# Reshaping a nanobody against a Pseudomonas DUF1652 protein

The target is a DUF1652 domain-containing protein from Pseudomonas, possibly one domain of it.

Target sequence: MRRSFPAACVLLQEHFAPLGVDASMDSPHSMLVRILQPGTGATLLSIAGIACSTSLHRDDIARIIDEIESDMRLLQPQLLSRHC

Starting nanobody (VHH): QVQLQESGGGLVQPGGSLTLSCAASGYTYNIIATGWFRQAPGKENEGVAAISRKTGRTTYADSVKGRFTISRDNAKDTVYLRMNSLKPEDTAIYYCASLEYDPELGEYPKYWGQGTQVTVSS

A model of the two together, with the target as the first chain:
């Protein structure tokens, strides 16, 4: 099933909760994502150049999630930890 | 085996600019991304920026967004960090690391450079 870009963004927000996710397309082929602090909304991480389109397959959404998590693990690993 | 060599560090005044280089040699085929990290005295190691080797996807910590630009030259196996509008709080040893994929760990930093000092002082 294909999803519109706004619908895909809802799925991203659900996946990364309680972190905020602010995603937008900066071209027909790429998106910018900001990961946000819960409560304050402060930007913790900015990711540019994620490949996307206005219509996304399930596999595209999974790839986007993997890329975001990889960058979080590399640059902000504390954001992935919910437990000690 | 991959070897990483940073260069381009130095002393600069606030508001100044530097460009760091991270040259990779050895078996570089498996590198999927390169990241820059920094450690200031008395502080934990902090991720600064990363770039995907295949796609060019870039990621920045908020503290450097808009001031630092990461880029790559895959033909030379070199990644650059252009640092503009430098502040005293950017003072640190800067390290590059190459990421590889592991089926269990995912993308993780496998090889590290020796570091290059950046000092921002008036």
């Amino acid at each position: 099933m294909r999803r519109s870009f706004p619908a895909a963004c809802v799925l991203l927000q659900e996946h990364f909760a309680p972190l905020g996710v602010d995603a937008s397309m900066d071209s027909p082929h790429s998106m910018l994502v900001r990961i946000l602090q819960p409560g304050t909304g402060a930007t913790l991480l900015s990711i540019a150049g994620i490949a996307c389109s206005t219509s996304l397959h399930r596999d595209d959404i999974a790839r986007i999630i993997d890329e975001i998590e990889s960058d979080m693990r590399l640059l902000q690993p504390q954001l992935l930890s919910r437990h000690c | 085996q991959v070897q990483l060599q940073e260069s381009g560090g130095g002393l600069v005044q606030p508001g100044g600019s530097l460009t760091l280089s991270c040259a990779a040699s050895g078996y570089t085929y498996n590198i999927i991304a390169t990241g820059w990290f920094r450690q200031a005295p008395g502080k934990e190691n902090e991720g600064v920026a990363a770039i995907s080797r295949k796609t060019g996807r870039t990621t920045y910590a908020d503290s450097v967004k808009g001031r630092f630009t990461i880029s790559r030259d895959n033909a030379k196996d070199t990644v650059y960090l252009r640092m503009n509008s430098l502040k005293p709080e950017d003072t640190a040893i800067y390290y590059c690391a190459s990421l590889e994929y592991d089926p269990e760990l995912g993308e993780y930093p496998k090889y590290w450079g020796q570091g290059t000092q950046v000092t921002v002082s008036s």

Residues are numbered sequentially along each chain, without an antibody numbering scheme. All structures and binding outcomes here are computed, and none is measured.

The site pairs a target strand, Leu44 to Ile50, with a helix bearing the acidic Glu67 and Asp71 and the hydrophobic Leu74 and Leu75. The nanobody's CDR2 and adjoining framework lie along the strand, with Thr58 and Tyr60 making backbone hydrogen bonds to the target's Ala48 and Ser46. Its CDR3 and framework Phe37 meet the helix.

Each variant is built on and compared with the incumbent, the best design so far. Replacements are always in the nanobody.

## 1. Leu99→Lys

Leu99, in CDR3, rests against the target's Leu74. With lysine here, the variant is a far better predicted binder and becomes the incumbent.

Lys99 gives up that contact and sits near the target's Arg73, a like charge, while the nanobody's Glu107 loses its hydrogen bond to Ser70. Elsewhere, its Phe37 and Ala50 gain contact with the target's Leu75, and its Asp62 forms a backbone hydrogen bond with Leu44. Lysine's own contacts do not explain the gain, which may come from the interface settling differently.

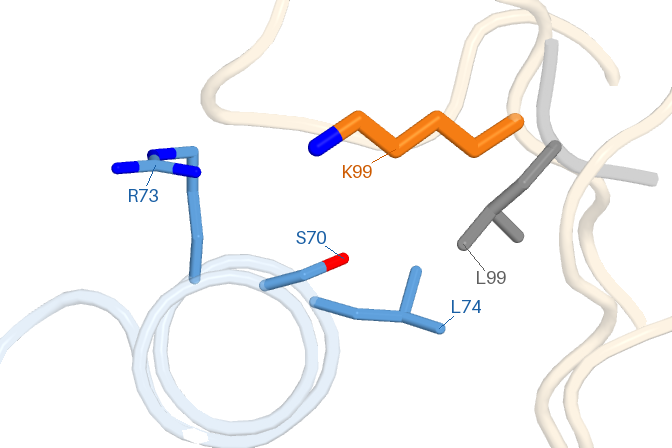
Leu99→Lys, with the old side chain in gray, the new one in orange and the target's Ser70, Arg73 and Leu74 in blue. Each close-up shows one of several predicted models, with close polar atoms joined by dashes; the description keeps to bonds found in a majority of the models.

## 2. Ala33→Ser

Ala33, in CDR1, only grazes the target's Leu74. Serine leaves the score about level, so alanine stays.

Ser33 makes the same marginal contact. There seems to be room for a small, neutral hydroxyl but little for it to do.

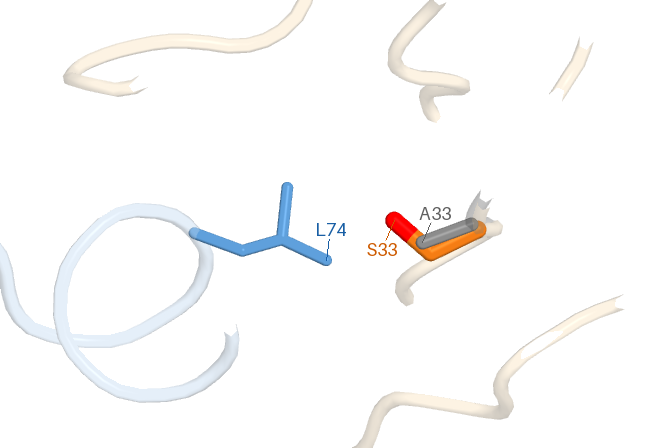
Ala33→Ser beside the target's Leu74.

## 3. Pro109→Tyr

Pro109, in CDR3, lies against the target's Leu74. The tyrosine variant is predicted to bind far worse and is dropped.

The complex can no longer be modelled with confidence, so there are no reliable new contacts to read. A large aromatic ring may be hard to accommodate at this point in the loop.

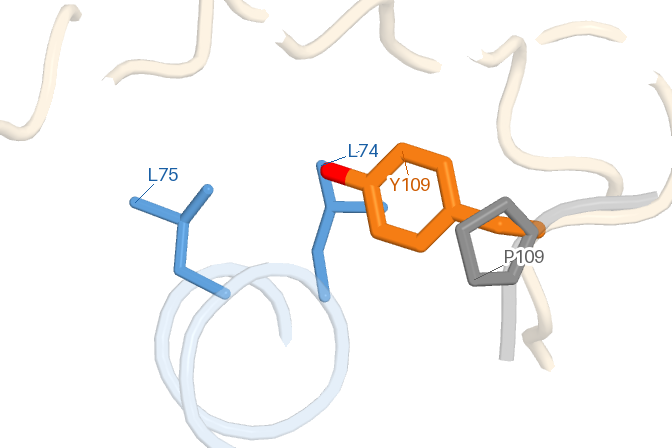
Pro109→Tyr laid onto the incumbent's pose, with the target's Leu74 and Leu75.

## 4. Arg57→Glu

Arg57, in CDR2, lies across the target's Ile47, Gly49, Ile50 and Glu67 and forms salt bridges with Glu67 and Asp71. Glutamate is far inferior by the score, and arginine is kept.

No dependable pose emerges. The replacement removes arginine's long side chain and guanidinium group, and it probably adds repulsion by bringing an acid to an acidic patch.

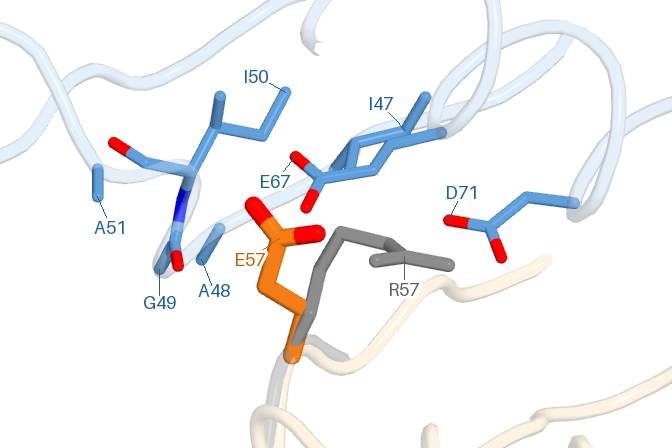
Arg57→Glu laid onto the incumbent's pose, with target residues including Ile47, Ile50, Glu67 and Asp71.

## 5. Ala33→Asp

Aspartate now replaces the CDR1 alanine that brushes the target's Leu74. The result is a much poorer predicted binder, which is set aside.

Asp33 lands near the target's Asp71, and the nanobody's Glu107 loses a contact with Arg73. Since neutral serine is tolerated here, repulsion between the aspartates is the likely cause.

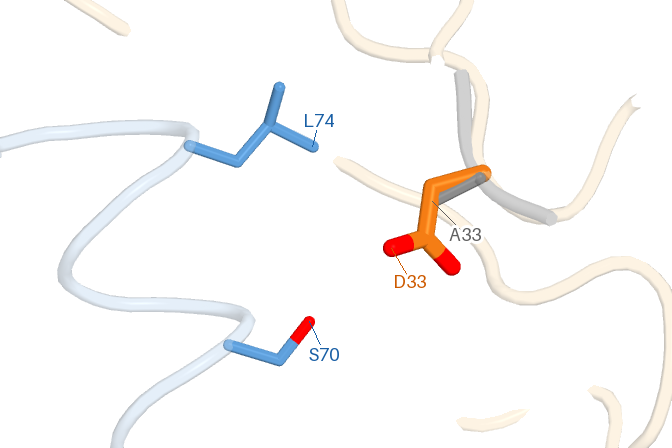
Ala33→Asp with the target's Ser70 and Leu74.

## 6. Pro109→Ile

Isoleucine takes the place of the CDR3 proline that touches the target's Leu74. This variant is superior by the score and takes over as incumbent, carrying Lys99 and Ile109.

Ile109 has no lasting contact with the target, and the nanobody's Glu107 no longer rests on Arg73, so the contacts do not account for the improvement. A compact, branched side chain may suit the loop's shape better than proline or the bulkier tyrosine.

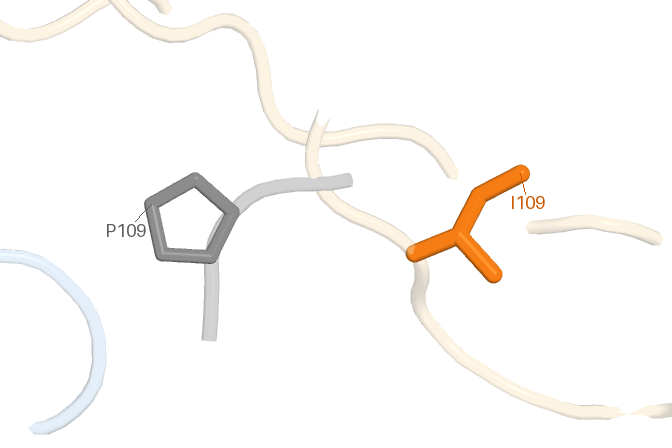
Pro109→Ile, with the earlier nanobody laid onto the variant's pose and no target residue near enough to draw.

## 7. Tyr29→Asp and Lys99→Leu

Tyr29, in CDR1, makes no consistent target contact, and Lys99 sits near the target's Arg73. With both replaced, predicted binding is essentially unchanged, and the incumbent stands.

Asp29 stays clear of the target, while Leu99 regains Leu74. The nanobody's Arg57 and Lys110 gain hydrogen bonds to the backbone of the target's Glu67 and Leu74, respectively, and its Tyr108 meets Arg73. Its Asp62, however, loses the backbone bond to Leu44. These shifts may cancel out, and lysine's earlier advantage may depend on the rest of the loop.

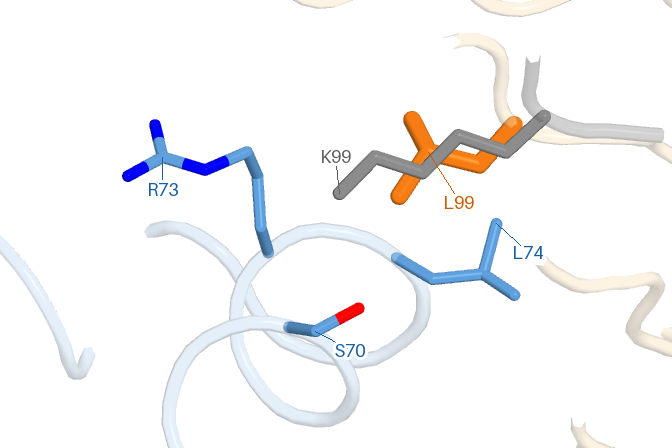
Lys99→Leu with the target's Ser70, Arg73 and Leu74.

## 8. Thr58→Ser and Thr59→Ile

In CDR2, Thr58 bonds through its backbone to the target's Ala48. Thr59 nestles among the target's Leu45, Ile47, Asp71 and Leu75 and hydrogen bonds to Asp71. The double replacement is predicted to bind much worse, so both threonines remain.

The prediction settles on no trustworthy arrangement. Isoleucine is larger and lacks the hydroxyl that can bond to Asp71, whereas serine could still make a backbone bond. That makes position 59 the stronger suspect, though neither replacement is tested alone.

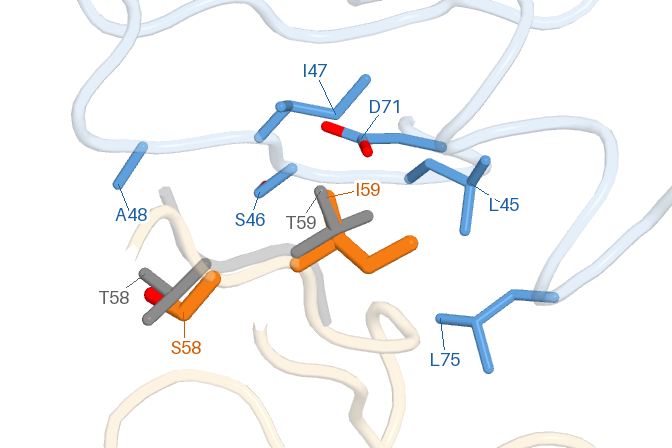
Thr58→Ser and Thr59→Ile with the target's Leu45 to Ala48, Asp71 and Leu75.

## 9. Thr58→Met and Lys99→Pro

Thr58 pairs with the backbone of the target's Ala48, and Lys99 lies close to the positively charged Arg73. Together, methionine and proline give a better predicted binder. The new incumbent carries Met58, Pro99 and Ile109.

Met58 preserves the backbone bond, and Pro99 sits against the target's Leu74. Proline offers a nonpolar contact, removes a like charge and may stiffen CDR3. Any of these could help, but its share cannot be separated from methionine's.

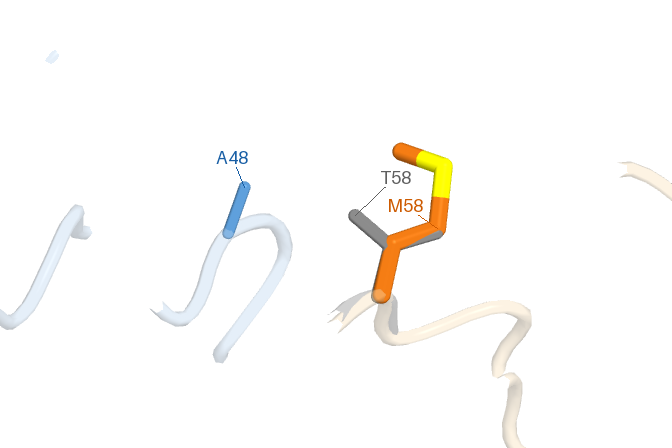
Thr58→Met beside the target's Ala48.

## 10. Thr55→Leu

Thr55, in CDR2, makes only glancing contact with the target's Glu67. By the score, leucine is far inferior, and it is not kept.

The variant has no convincing bound pose. So light a contact hardly explains the loss, but a larger, nonpolar side chain may sit badly beside the glutamate or disturb the loop that presents the nanobody's Arg57.

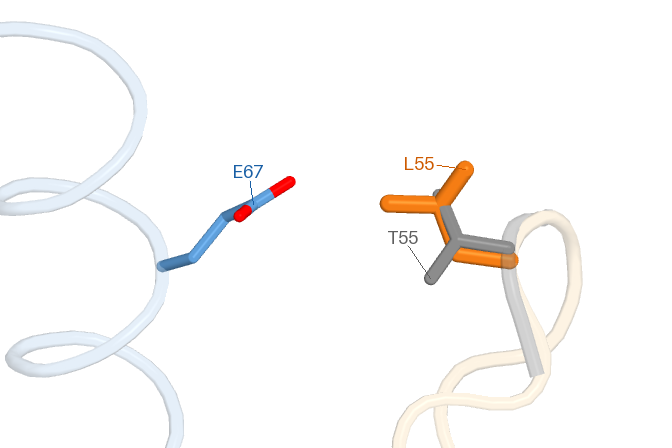
Thr55→Leu laid onto the incumbent's pose, beside the target's Glu67.

## 11. Met58→Thr and Tyr108→Trp

Met58 holds the backbone bond to the target's Ala48, and Tyr108, in CDR3, leans on the target's Arg73. This variant is predicted to bind better and becomes the incumbent, with Pro99, Trp108, Ile109 and the original Thr58.

Both contacts persist. Tryptophan's broader ring may give the arginine more surface to lie against, although the replacements are only tested together. Threonine and methionine both support the bond at 58, as expected for an interaction made by the backbone.

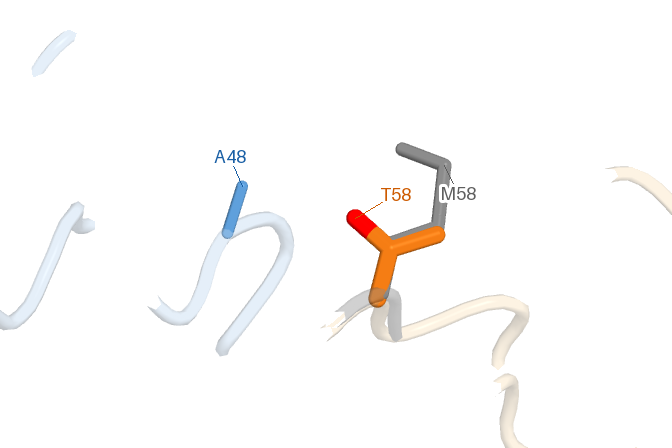
Met58→Thr beside the target's Ala48.

## 12. Thr34→Met and Gly35→Leu

Thr34 and Gly35, in CDR1, each skim the target's Leu74. Enlarging both yields a far poorer predicted binder, and the incumbent is unchanged.

The model cannot place this nanobody reliably. The added bulk may crowd Leu74 or upset the nanobody's own packing, and either replacement could be responsible.

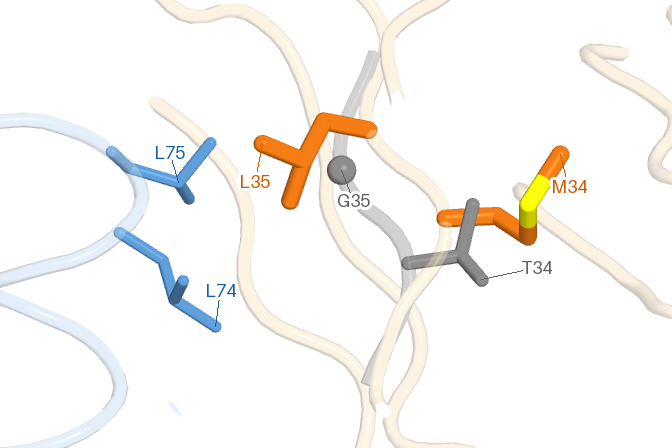
Thr34→Met and Gly35→Leu with the target's Leu74 and Leu75.

## 13. Arg57→Lys

Lysine replaces the CDR2 arginine that lies on the target's strand and forms salt bridges with Glu67 and Asp71. Predicted binding is far worse, so Arg57 stays.

As with glutamate, no credible pose is found, which suggests that positive charge alone is insufficient. Arginine's flat guanidinium can spread hydrogen bonds across neighboring acids in a way that lysine's single amino group probably cannot.

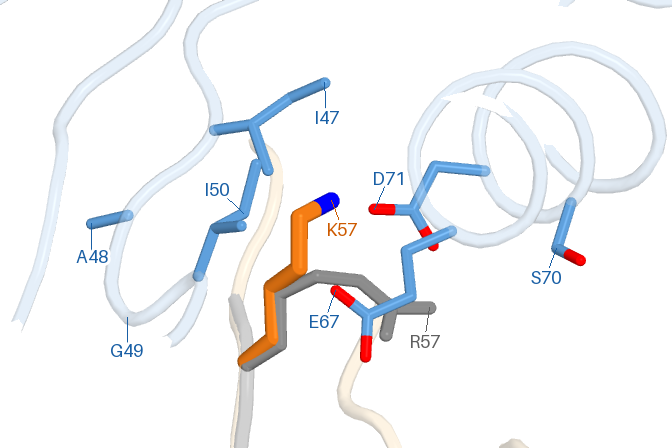
Arg57→Lys laid onto the incumbent's pose, with target residues including Ile47, Ile50, Glu67 and Asp71.

## 14. Gly35→Gln and Thr58→Gly

Gly35 lies at the edge of the target's Leu74, and Thr58 bonds to the backbone of Ala48. The variant proves far inferior by the score and is discarded.

Its position on the target is uncertain. Glutamine may need more room than position 35 offers, while glycine at 58 could loosen the strand that makes the backbone bond. The effects cannot be told apart here.

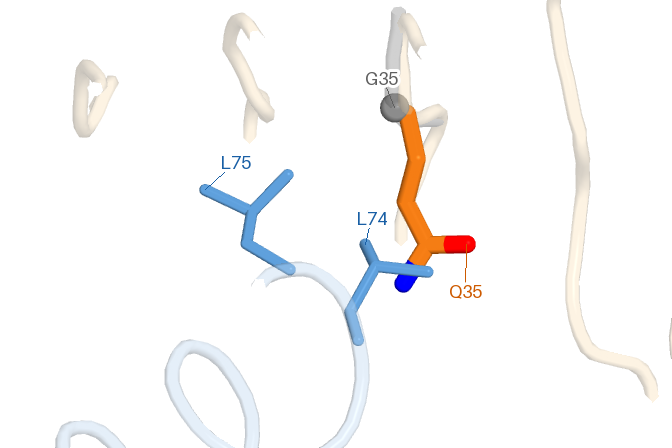
Gly35→Gln laid onto the incumbent's pose, with the target's Leu74 and Leu75.

## 15. Ala33→Val and Gly35→Leu

Ala33 and Gly35 are small CDR1 residues in faint contact with the target's Leu74. With valine and leucine in their places, the nanobody is predicted to bind much worse, and neither is carried forward.

Again the pose is unreliable. Every variant that enlarges Gly35 fares this way, which points to a lack of space, although each also carries another replacement.

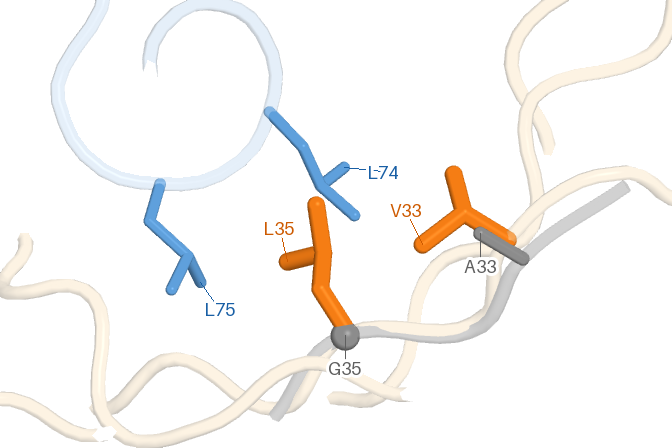
Ala33→Val and Gly35→Leu laid onto the incumbent's pose, with the target's Leu74 and Leu75.

## 16. Glu107→Arg and Trp108→Tyr

In the incumbent's CDR3, Glu107 has no persistent target contact, and Trp108 rests on the target's Arg73. The variant is a poorer predicted binder, so both residues stay.

Arg107 finds no stable partner, and Tyr108 still meets Arg73. The decline fits a preference for the larger ring, but reversing the charge at 107 could also be responsible.

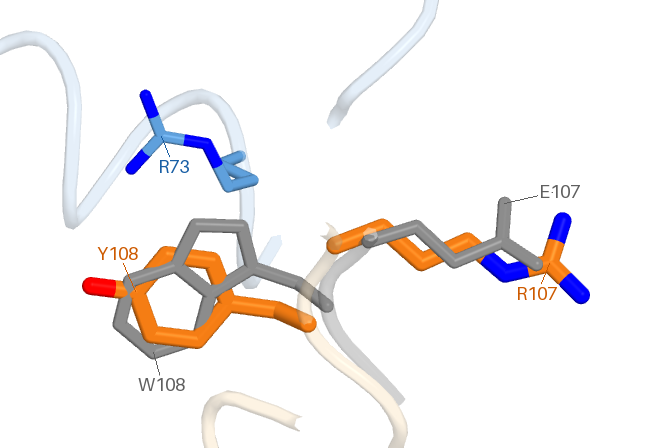
Glu107→Arg and Trp108→Tyr near the target's Arg73.

## 17. Tyr29→Asp

Tyr29, in CDR1, has no regular contact with the target and is now replaced on its own. The score is about the same, and tyrosine is retained.

Asp29 is equally uninvolved. An acid is probably harmless here because, unlike at position 33, it stays away from the target's Asp71.

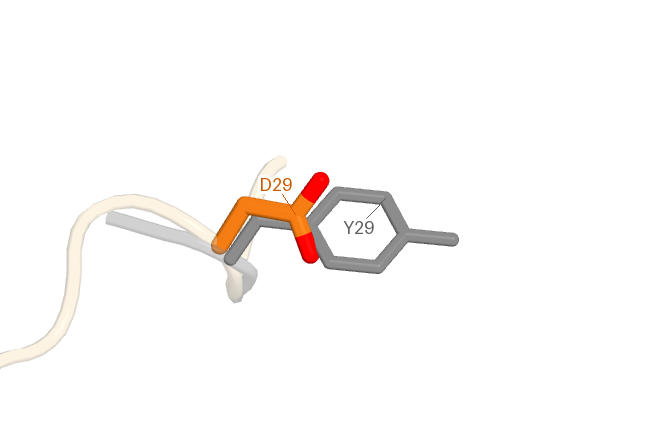
Tyr29→Asp, with no target residue near enough to draw.

## The resulting design

The best design overall is variant 11, which differs from the start by Leu99→Pro, Tyr108→Trp and Pro109→Ile, all in CDR3. It is predicted to bind far better than the starting nanobody, and its interface is modelled with confidence.

Final sequence: QVQLQESGGGLVQPGGSLTLSCAASGYTYNIIATGWFRQAPGKENEGVAAISRKTGRTTYADSVKGRFTISRDNAKDTVYLRMNSLKPEDTAIYYCASPEYDPELGEWIKYWGQGTQVTVSS

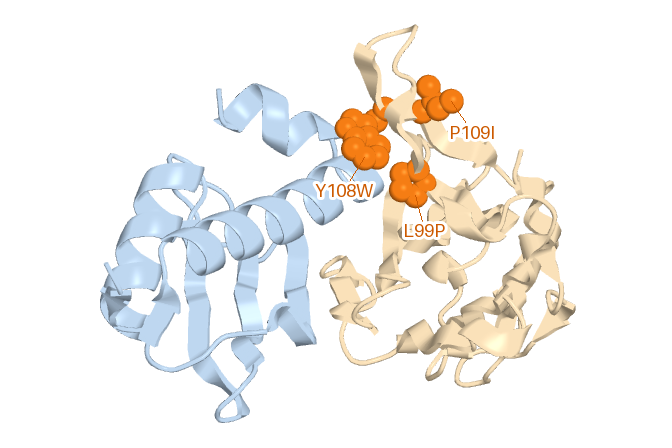
The final complex, with the target in pale blue, the nanobody in pale orange and the side chains that differ from the start as orange spheres.

## What this target wants from a binder

The predictions favor keeping CDR2 and the adjoining framework paired with the target's strand, through backbone bonds from Thr58, Tyr60 and Asp62 to Ala48, Ser46 and Leu44. Position 58 accepts threonine or methionine. The target's Glu67 and Asp71 call for arginine at 57, where even lysine scores far worse, and probably for threonine at 59, which combines close packing with a hydrogen bond to Asp71.

Over the target's Leu74 and Leu75, the favored design places nonpolar surface from Phe37, Ala50 and Pro99, with Lys110 also resting on Leu74. Tryptophan at 108 appears to suit the target's Arg73, though neither it nor Pro99 is tested alone. Isoleucine is preferred at 109 despite making no steady contact.

The predictions argue against acids at 33 or 57, leucine at 55, tyrosine at 109 and, less certainly, added bulk at 33 to 35. Several of these positions hardly touch the target, yet they appear to need small or compact side chains for the rest of the interface to fit.